Biochemist: The target is 6-carboxy-5,6,7,8-tetrahydropterin synthase from Hyphomicrobiales.

Target sequence: MTLEFEVYREFCFEAAHALCDPEHPTGGIYRNLHGHSFRVRVTLRGPRVEGEDWVMDLGKLGRRLALLRETLDHSFLNELDGLGKPTLENLCVFIWRDLEADLPAIFEVGVFRDTCNEGCVLRKR

Starting minibinder: SKGERLAYEAIEMIGKHFGEQYQKKILKLYIKWLKKEAKKADEEDAKILREAIKIQEKALAAL

Modelled complex:
């Protein structure tokens, strides 16, 4: 029986962004500044590696995610190169592309704004 | 104005969320971004964005 596992680590970061306010009388031209807490989950999928008995060392995964967190935390997302508009979808893609060369088993990236009860998940099929 | 009040409330919330040191940093980056947006906009929208920039610069000076 070949068993596959999904293993994950999460991290949180705080960032500011500005997006259109469609309720504004000028049709959103007046881009309001917001701050949010974000929770990120990165999931790897695969069988246990022969000799190690894990999909990946979660300590190593955590150290890699700490480097990414330094890029995101306390930032103004609109000025992050490569992100585009600071939507949850674009954050998922940004995080995926940042990680994929170092984490070939990457399966899922979730970005959540828990204080707003919303999130986005990018998943490999 | 309503727009001015909302801008100051957002900046205050940013300060509570990130601390004073990051409040100024974030506001400076936001003003920089607004200036880029104003350069891309047609003249009517650019006037609105320049007014927004003036409000944010005043708020930054008060910090």
């Amino acid at each position: 029986m070949t068993l596959e596992f999904e293993v994950y680590r999460e991290f949180c970061f705080e960032a500011a962004h500005a997006l259109c306010d469609p309720e504004h009388p000028t049709g959103g031209i007046y881009r309001n500044l917001h701050g949010h807490s974000f929770r990120v989950r990165v999931t790897l999928r695969g069988p246990r590696v022969e000799g190690e008995d894990w999909v990946m060392d979660l300590g190593k995964l955590g150290r890699r995610l700490a480097l990414l967190r330094e890029t995101l935390d306390h930032s103004f997302l609109n000025e992050l190169d490569g992100l585009g508009k600071p939507t949850l979808e674009n954050l998922c893609v940004f995080i995926w592309r940042d990680l994929e060369a170092d984490l070939p088993a990457i399966f899922e990236v979730g970005v959540f704004r828990d204080t707003c009860n919303e999130g986005c998940v990018l998943r490999k099929r | 104005s309503k727009g001015e009040r909302l801008a100051y409330e957002a900046i205050e919330m940013i300060g509570k969320h990130f601390g004073e040191q990051y409040q100024k940093k974030i506001l400076k980056l936001y003003i920089k971004w607004l200036k880029k947006e104003a350069k891309k906009a047609d003249e009517e929208d650019a006037k609105i964005l320049r007014e927004a920039i003036k409000i944010q610069e005043k708020a930054l000076a008060a910090l």

Structural biologist: All structures and binding effects here come from computation rather than measurement.

Biochemist: The first trial is F18→L/Y30→P. Binder F18 rests against target E14, A15, A16, G35 and H74. Binder Y30 contacts target A18, L33 and F76 and hydrogen-bonds to R31's backbone. Does the modelled complex tighten or loosen?

Structural biologist: It loosens greatly, with no reliable pose. Leucine offers less surface and proline probably disrupts helix 2; either could be responsible.

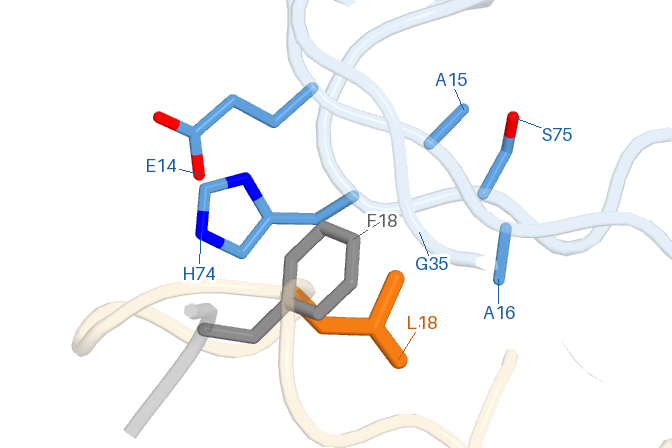
F18→L near target E14, A16 and H74, with the old side chain gray, the new one orange and target residues blue. Only one of the repeated predictions is pictured each time, with dashes for its possible hydrogen bonds; the description keeps to bonds found in a majority of the models.

Biochemist: F18→N/A52→V changes that phenylalanine and an alanine touching target Y30. How does binding change?

Structural biologist: Predicted binding erodes severely, and the binder's placement becomes uncertain. Small, polar asparagine is probably a poor substitute for the ring, though valine may contribute.

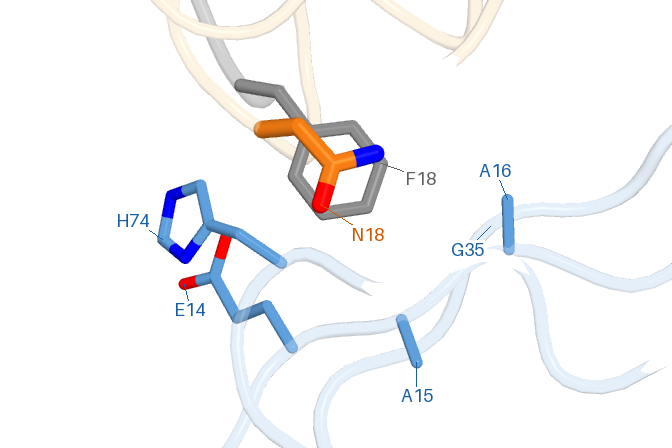
F18→N beside target E14, A15, A16, G35 and H74.

Biochemist: Binder Y22 leans on target H74, which binder K25 only grazes. Where does Y22→I/K25→S land relative to the incumbent, our best design so far?

Structural biologist: On par in the predictions, so the starting design stays. Isoleucine still contacts target H74, perhaps standing in for tyrosine, while serine makes no lasting contact.

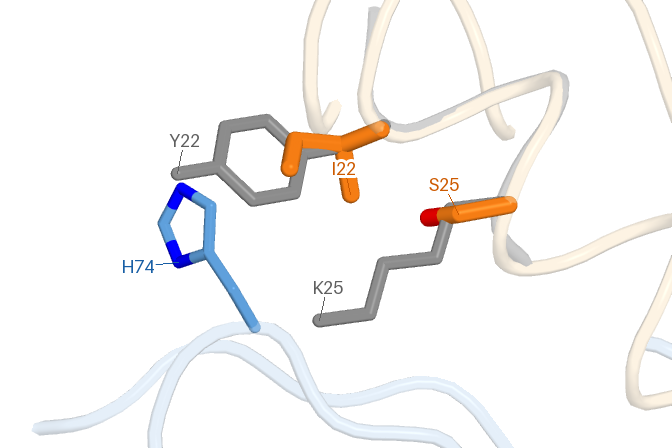
Y22→I/K25→S beside target H74.

Biochemist: F18→V/I26→M alters the phenylalanine and an isoleucine lying against target A16 and L33. Tighter or looser?

Structural biologist: Much looser in the model, without a dependable pose. Three smaller replacements for binder F18 now share this result, suggesting its ring matters, though each has a companion mutation.

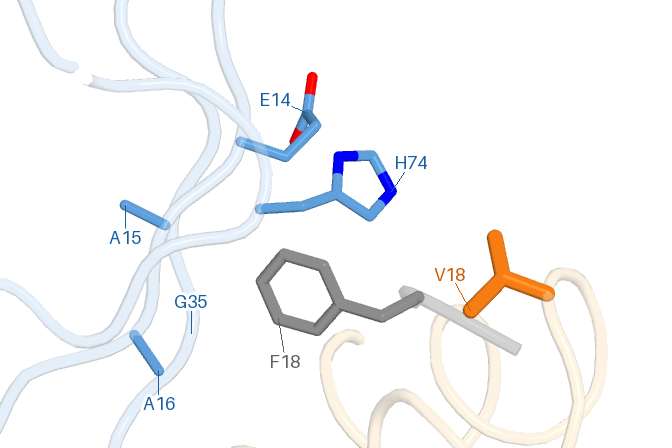
F18→V, overlaid on the earlier design's pose, near target E14, A16 and H74.

Biochemist: Binder E9 has no steady partner, and binder L49 touches target I29. What does E9→N/L49→Q do to binding?

Structural biologist: It boosts predicted binding and becomes the incumbent. N9 has no steady partner either, and Q49 just brushes target R31. However, binder L6 gains target N32, and binder A10 and M13 gain target L33, while binder I26 and Y30 lose some packing. Helix 1 may be settling closer, through either mutation.

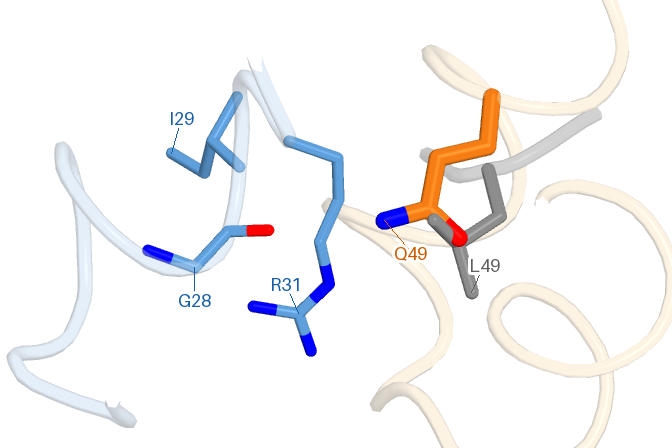
L49→Q near target G28, I29 and R31.

Biochemist: Binder K36 forms a salt bridge with target E79, while binder D45 now lacks a stable contact. Where does K36→D/D45→T land?

Structural biologist: Below the incumbent, by prediction. The bridge disappears and T45 merely skims target I29. Placing a negative charge near a glutamate is a plausible cost.

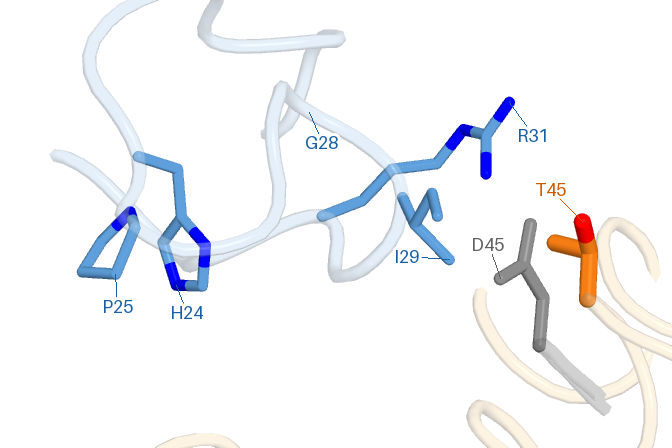
D45→T near target P25, I29 and R31.

Biochemist: F18→Y/Y30→F adds a hydroxyl to the ring against target E14 through A16, and removes one from the residue bonded to target R31's backbone. Does the complex tighten or loosen?

Structural biologist: The computed complex loosens sharply, leaving no trustworthy pose. The added hydroxyl might not fit, or the lost one might matter; this pair cannot distinguish them.

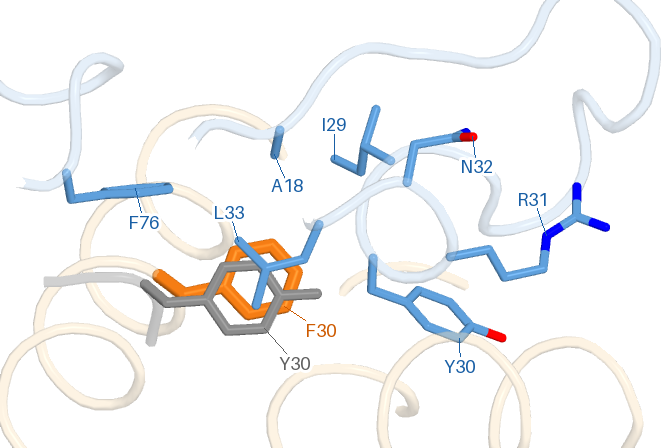
Binder Y30→F near target A18, R31, L33 and F76.

Biochemist: Binder I26 now only grazes target A16 and H74, and binder D45 remains unengaged. How does I26→H/D45→W affect binding?

Structural biologist: It erodes predicted binding heavily. H26 hydrogen-bonds to target H74's backbone, and W45 meets target G28 and I29. But binder K25 loses its own bond to that backbone and binder L6 leaves target N32, so the new contacts may displace more useful ones.

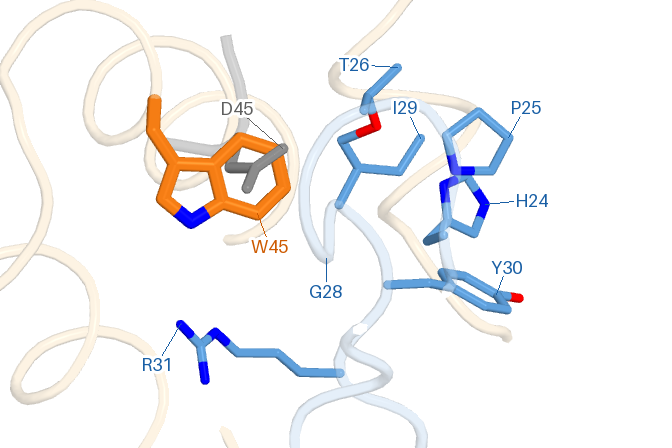
D45→W near target T26, G28, I29 and R31.

Biochemist: Where does K36→V alone land, changing the lysine paired with target E79?

Structural biologist: Below the incumbent in the model. Valine holds no target contact. Both replacements tried here remove the salt bridge, and this isolated mutation supports a role for the positive charge.

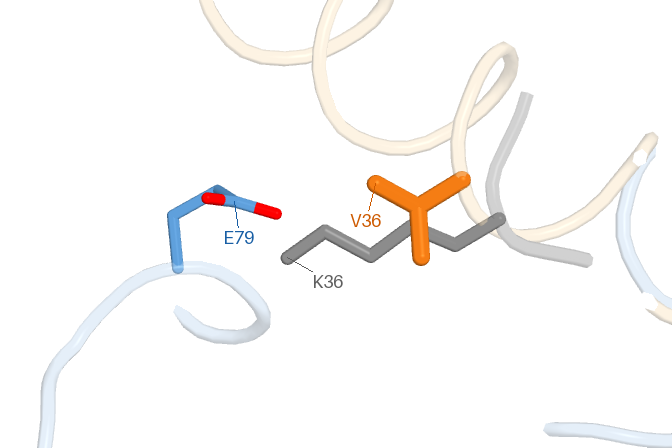
K36→V beside target E79.

Biochemist: Binder Y30 bonds to target R31's backbone and touches L33 and F76, while binder K32 forms a salt bridge with target E79. Does Y30→F/K32→H tighten or loosen things?

Structural biologist: Neither; modelled binding is about the same, and the incumbent stays. F30 loses the hydrogen bond but nestles against target A18, R31, L33 and F76, and H32 hydrogen-bonds to target E79. That tolerance makes F18→Y the likelier problem in the earlier pair.

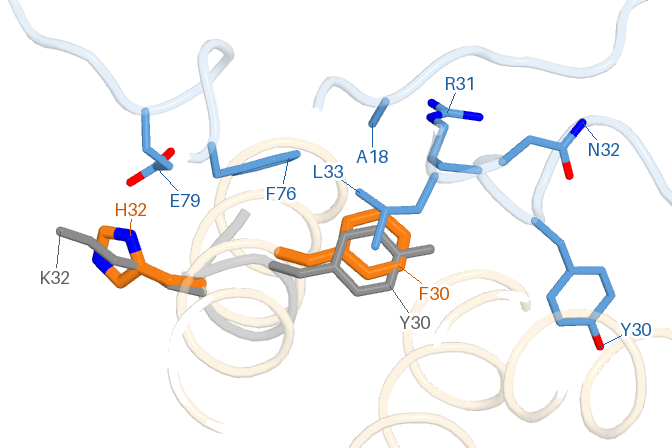
Y30→F/K32→H near target R31, L33, F76 and E79.

Biochemist: Binder H17 hydrogen-bonds to target E14 and touches G35 and H36, while binder D45 has no regular partner. How does H17→Y/D45→T change binding?

Structural biologist: It erodes computed binding. Y17 adds hydrogen bonds to target S37 but only packs against E14, and T45 finds no steady partner. Binder W33, L34 and E37 all lose contact with target R31, so the larger ring may shift the binder.

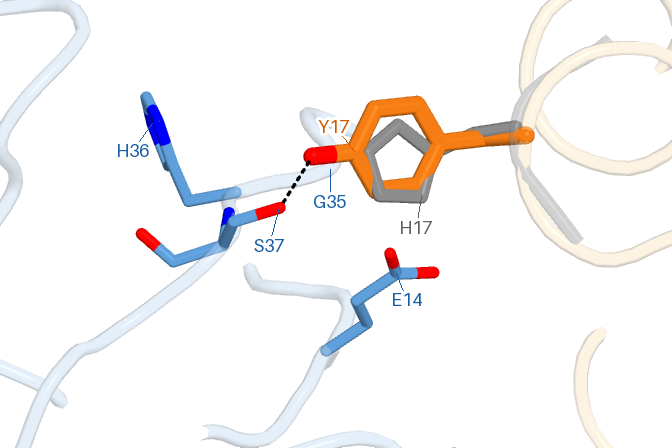
H17→Y near target E14, G35, H36 and S37.

Biochemist: Binder R5 has no persistent contact, and binder K25 bonds to target H74's backbone. Where does R5→N/K25→L land?

Structural biologist: Far below the incumbent in the predictions, with no convincing pose. Leucine's side chain cannot make that bond, but serine was tolerated here in an earlier background, so the cause is unclear.

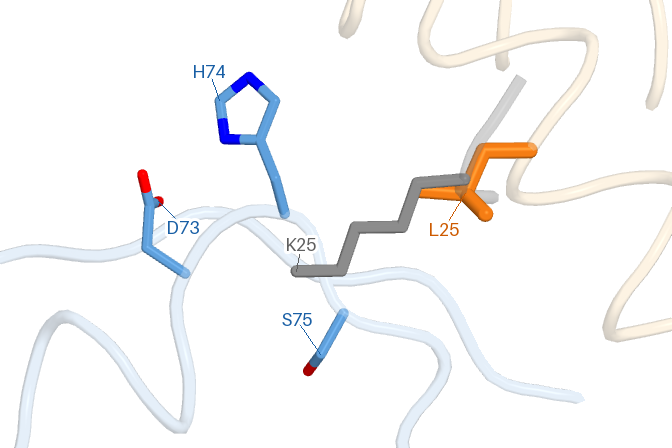
K25→L near target D73, H74 and S75.

Biochemist: Binder I26 skims target A16 and H74, and binder L29 rests on target F76. Does I26→W/L29→W tighten or loosen the complex?

Structural biologist: It loosens the modelled complex drastically, and no clear pose emerges. Two tryptophans a helical turn apart may overcrowd this face.

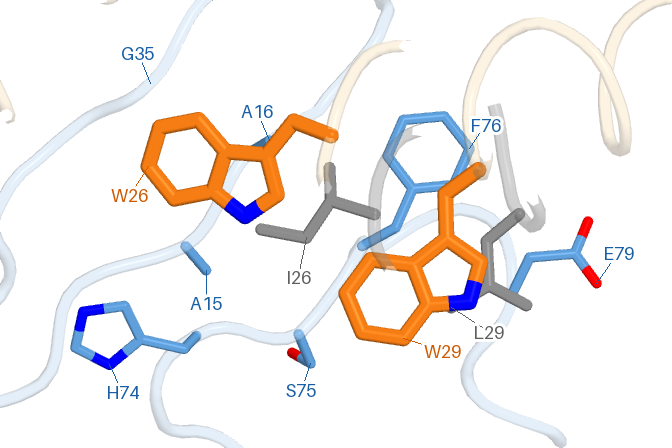
I26→W/L29→W near target A16, H74, S75 and F76.

Biochemist: Y22→W/I26→L changes the tyrosine against target H74 and that same lightly engaged isoleucine. What happens to binding?

Structural biologist: Predicted binding improves, making this the incumbent. W22 keeps contact with target H74, and L26 settles against target S75 and F76. Binder D45 gains a salt bridge to target R31, although binder K25 loses its hydrogen bond. A broader ring and leucine's different branching may fit better, but neither is tested alone.

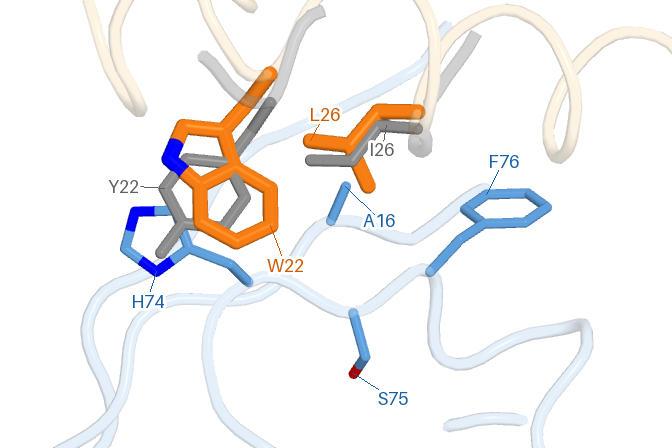
Y22→W/I26→L near target A16, H74, S75 and F76.

Biochemist: Binder L6 now just brushes target N32, while binder Y30 holds target R31, L33 and F76. Where does L6→Q/Y30→W land?

Structural biologist: Far below the incumbent, as modelled. W30 keeps those contacts, and Q6 hydrogen-bonds to target N32 and touches target Y30. Yet binder K32 and D45 lose their salt bridges, perhaps because the bulkier ring nudges the helices.

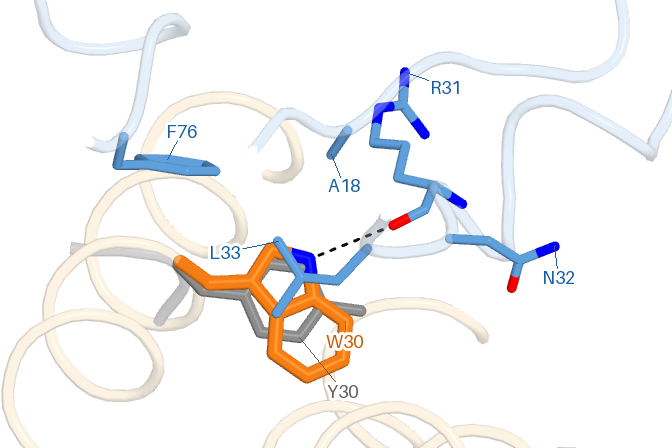
Binder Y30→W near target R31, L33 and F76.

Biochemist: Binder M13 lies against target L33 and H34, and binder L26 against target S75 and F76. How does M13→F/L26→I alter binding?

Structural biologist: It weakens predicted binding. F13 additionally reaches target G35, but binder H17 loses its bond to target E14, and I26 returns to grazing target A16 and H74. This fits a preference for leucine, though phenylalanine may also disturb its neighbours.

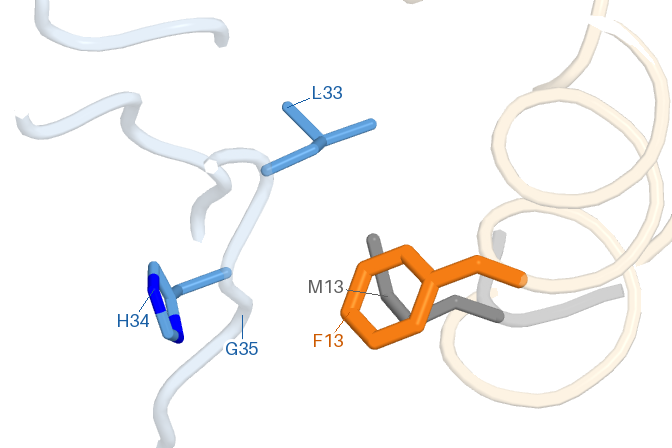
M13→F beside target L33, H34 and G35.

Biochemist: Binder Q56 has no steady target contact. Does Q56→L tighten or loosen the complex?

Structural biologist: It tightens the computed complex and is kept. L56 makes no steady contact either, but binder N9 gains a hydrogen bond to target N32, and binder K25 regains target H74's backbone. Leucine might stabilize helix 3; its own contacts don't explain the gain.

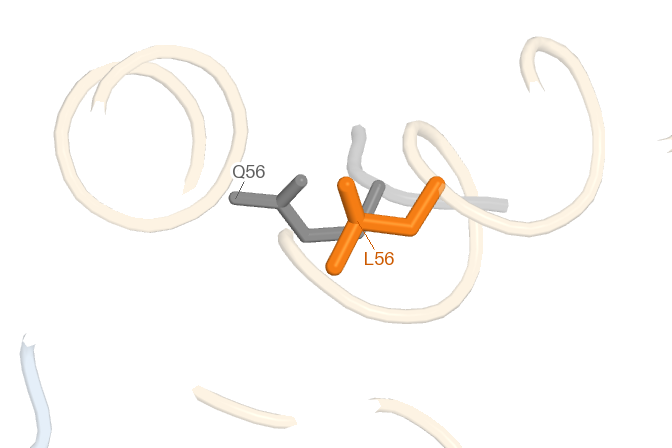
Q56→L, with no target residue close enough to draw.

Biochemist: Which design is best overall?

Structural biologist: The one carrying E9→N/Y22→W/I26→L/L49→Q/Q56→L, predicted to be far better than the start, with a confidently modelled interface.

Final sequence: SKGERLAYNAIEMIGKHFGEQWQKKLLKLYIKWLKKEAKKADEEDAKIQREAIKILEKALAAL

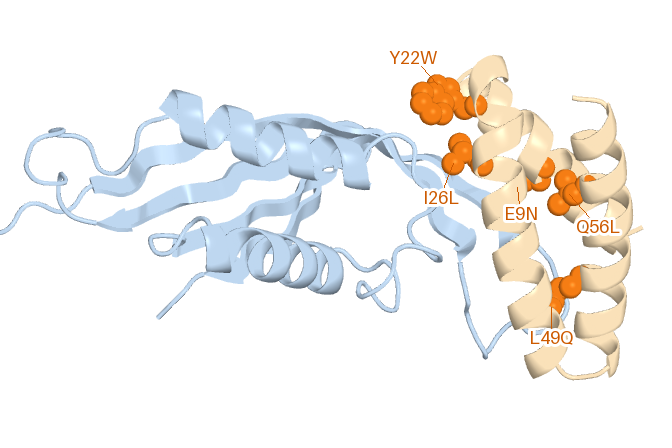
The final complex, target pale blue and binder pale orange, with side chains that differ from the start as orange spheres.

Biochemist: What does this target want from a binder?

Structural biologist: On helix 1, the predictions favor phenylalanine at 18 against target E14 through A16, G35 and H74, histidine at 17 bonding to target E14, and methionine at 13 over target L33 and H34.

On helix 2, they favor W22 with L26 along target H74 through F76, and tyrosine or phenylalanine at 30. Binder L29 and W33 also cover target F76, though W33 is never varied. Lysine at 36 complements target E79, while binder E37 and D45 pair with target R31. Binder N9 and Q49 help as a pair, and L56 apparently helps indirectly.

They disfavor replacing binder F18, removing the positive charge at 36, putting proline or tryptophan at 30, or placing rings at 26, though most of that evidence comes from paired mutations. Extra contacts are also a poor bargain in these predictions when they cost several existing ones.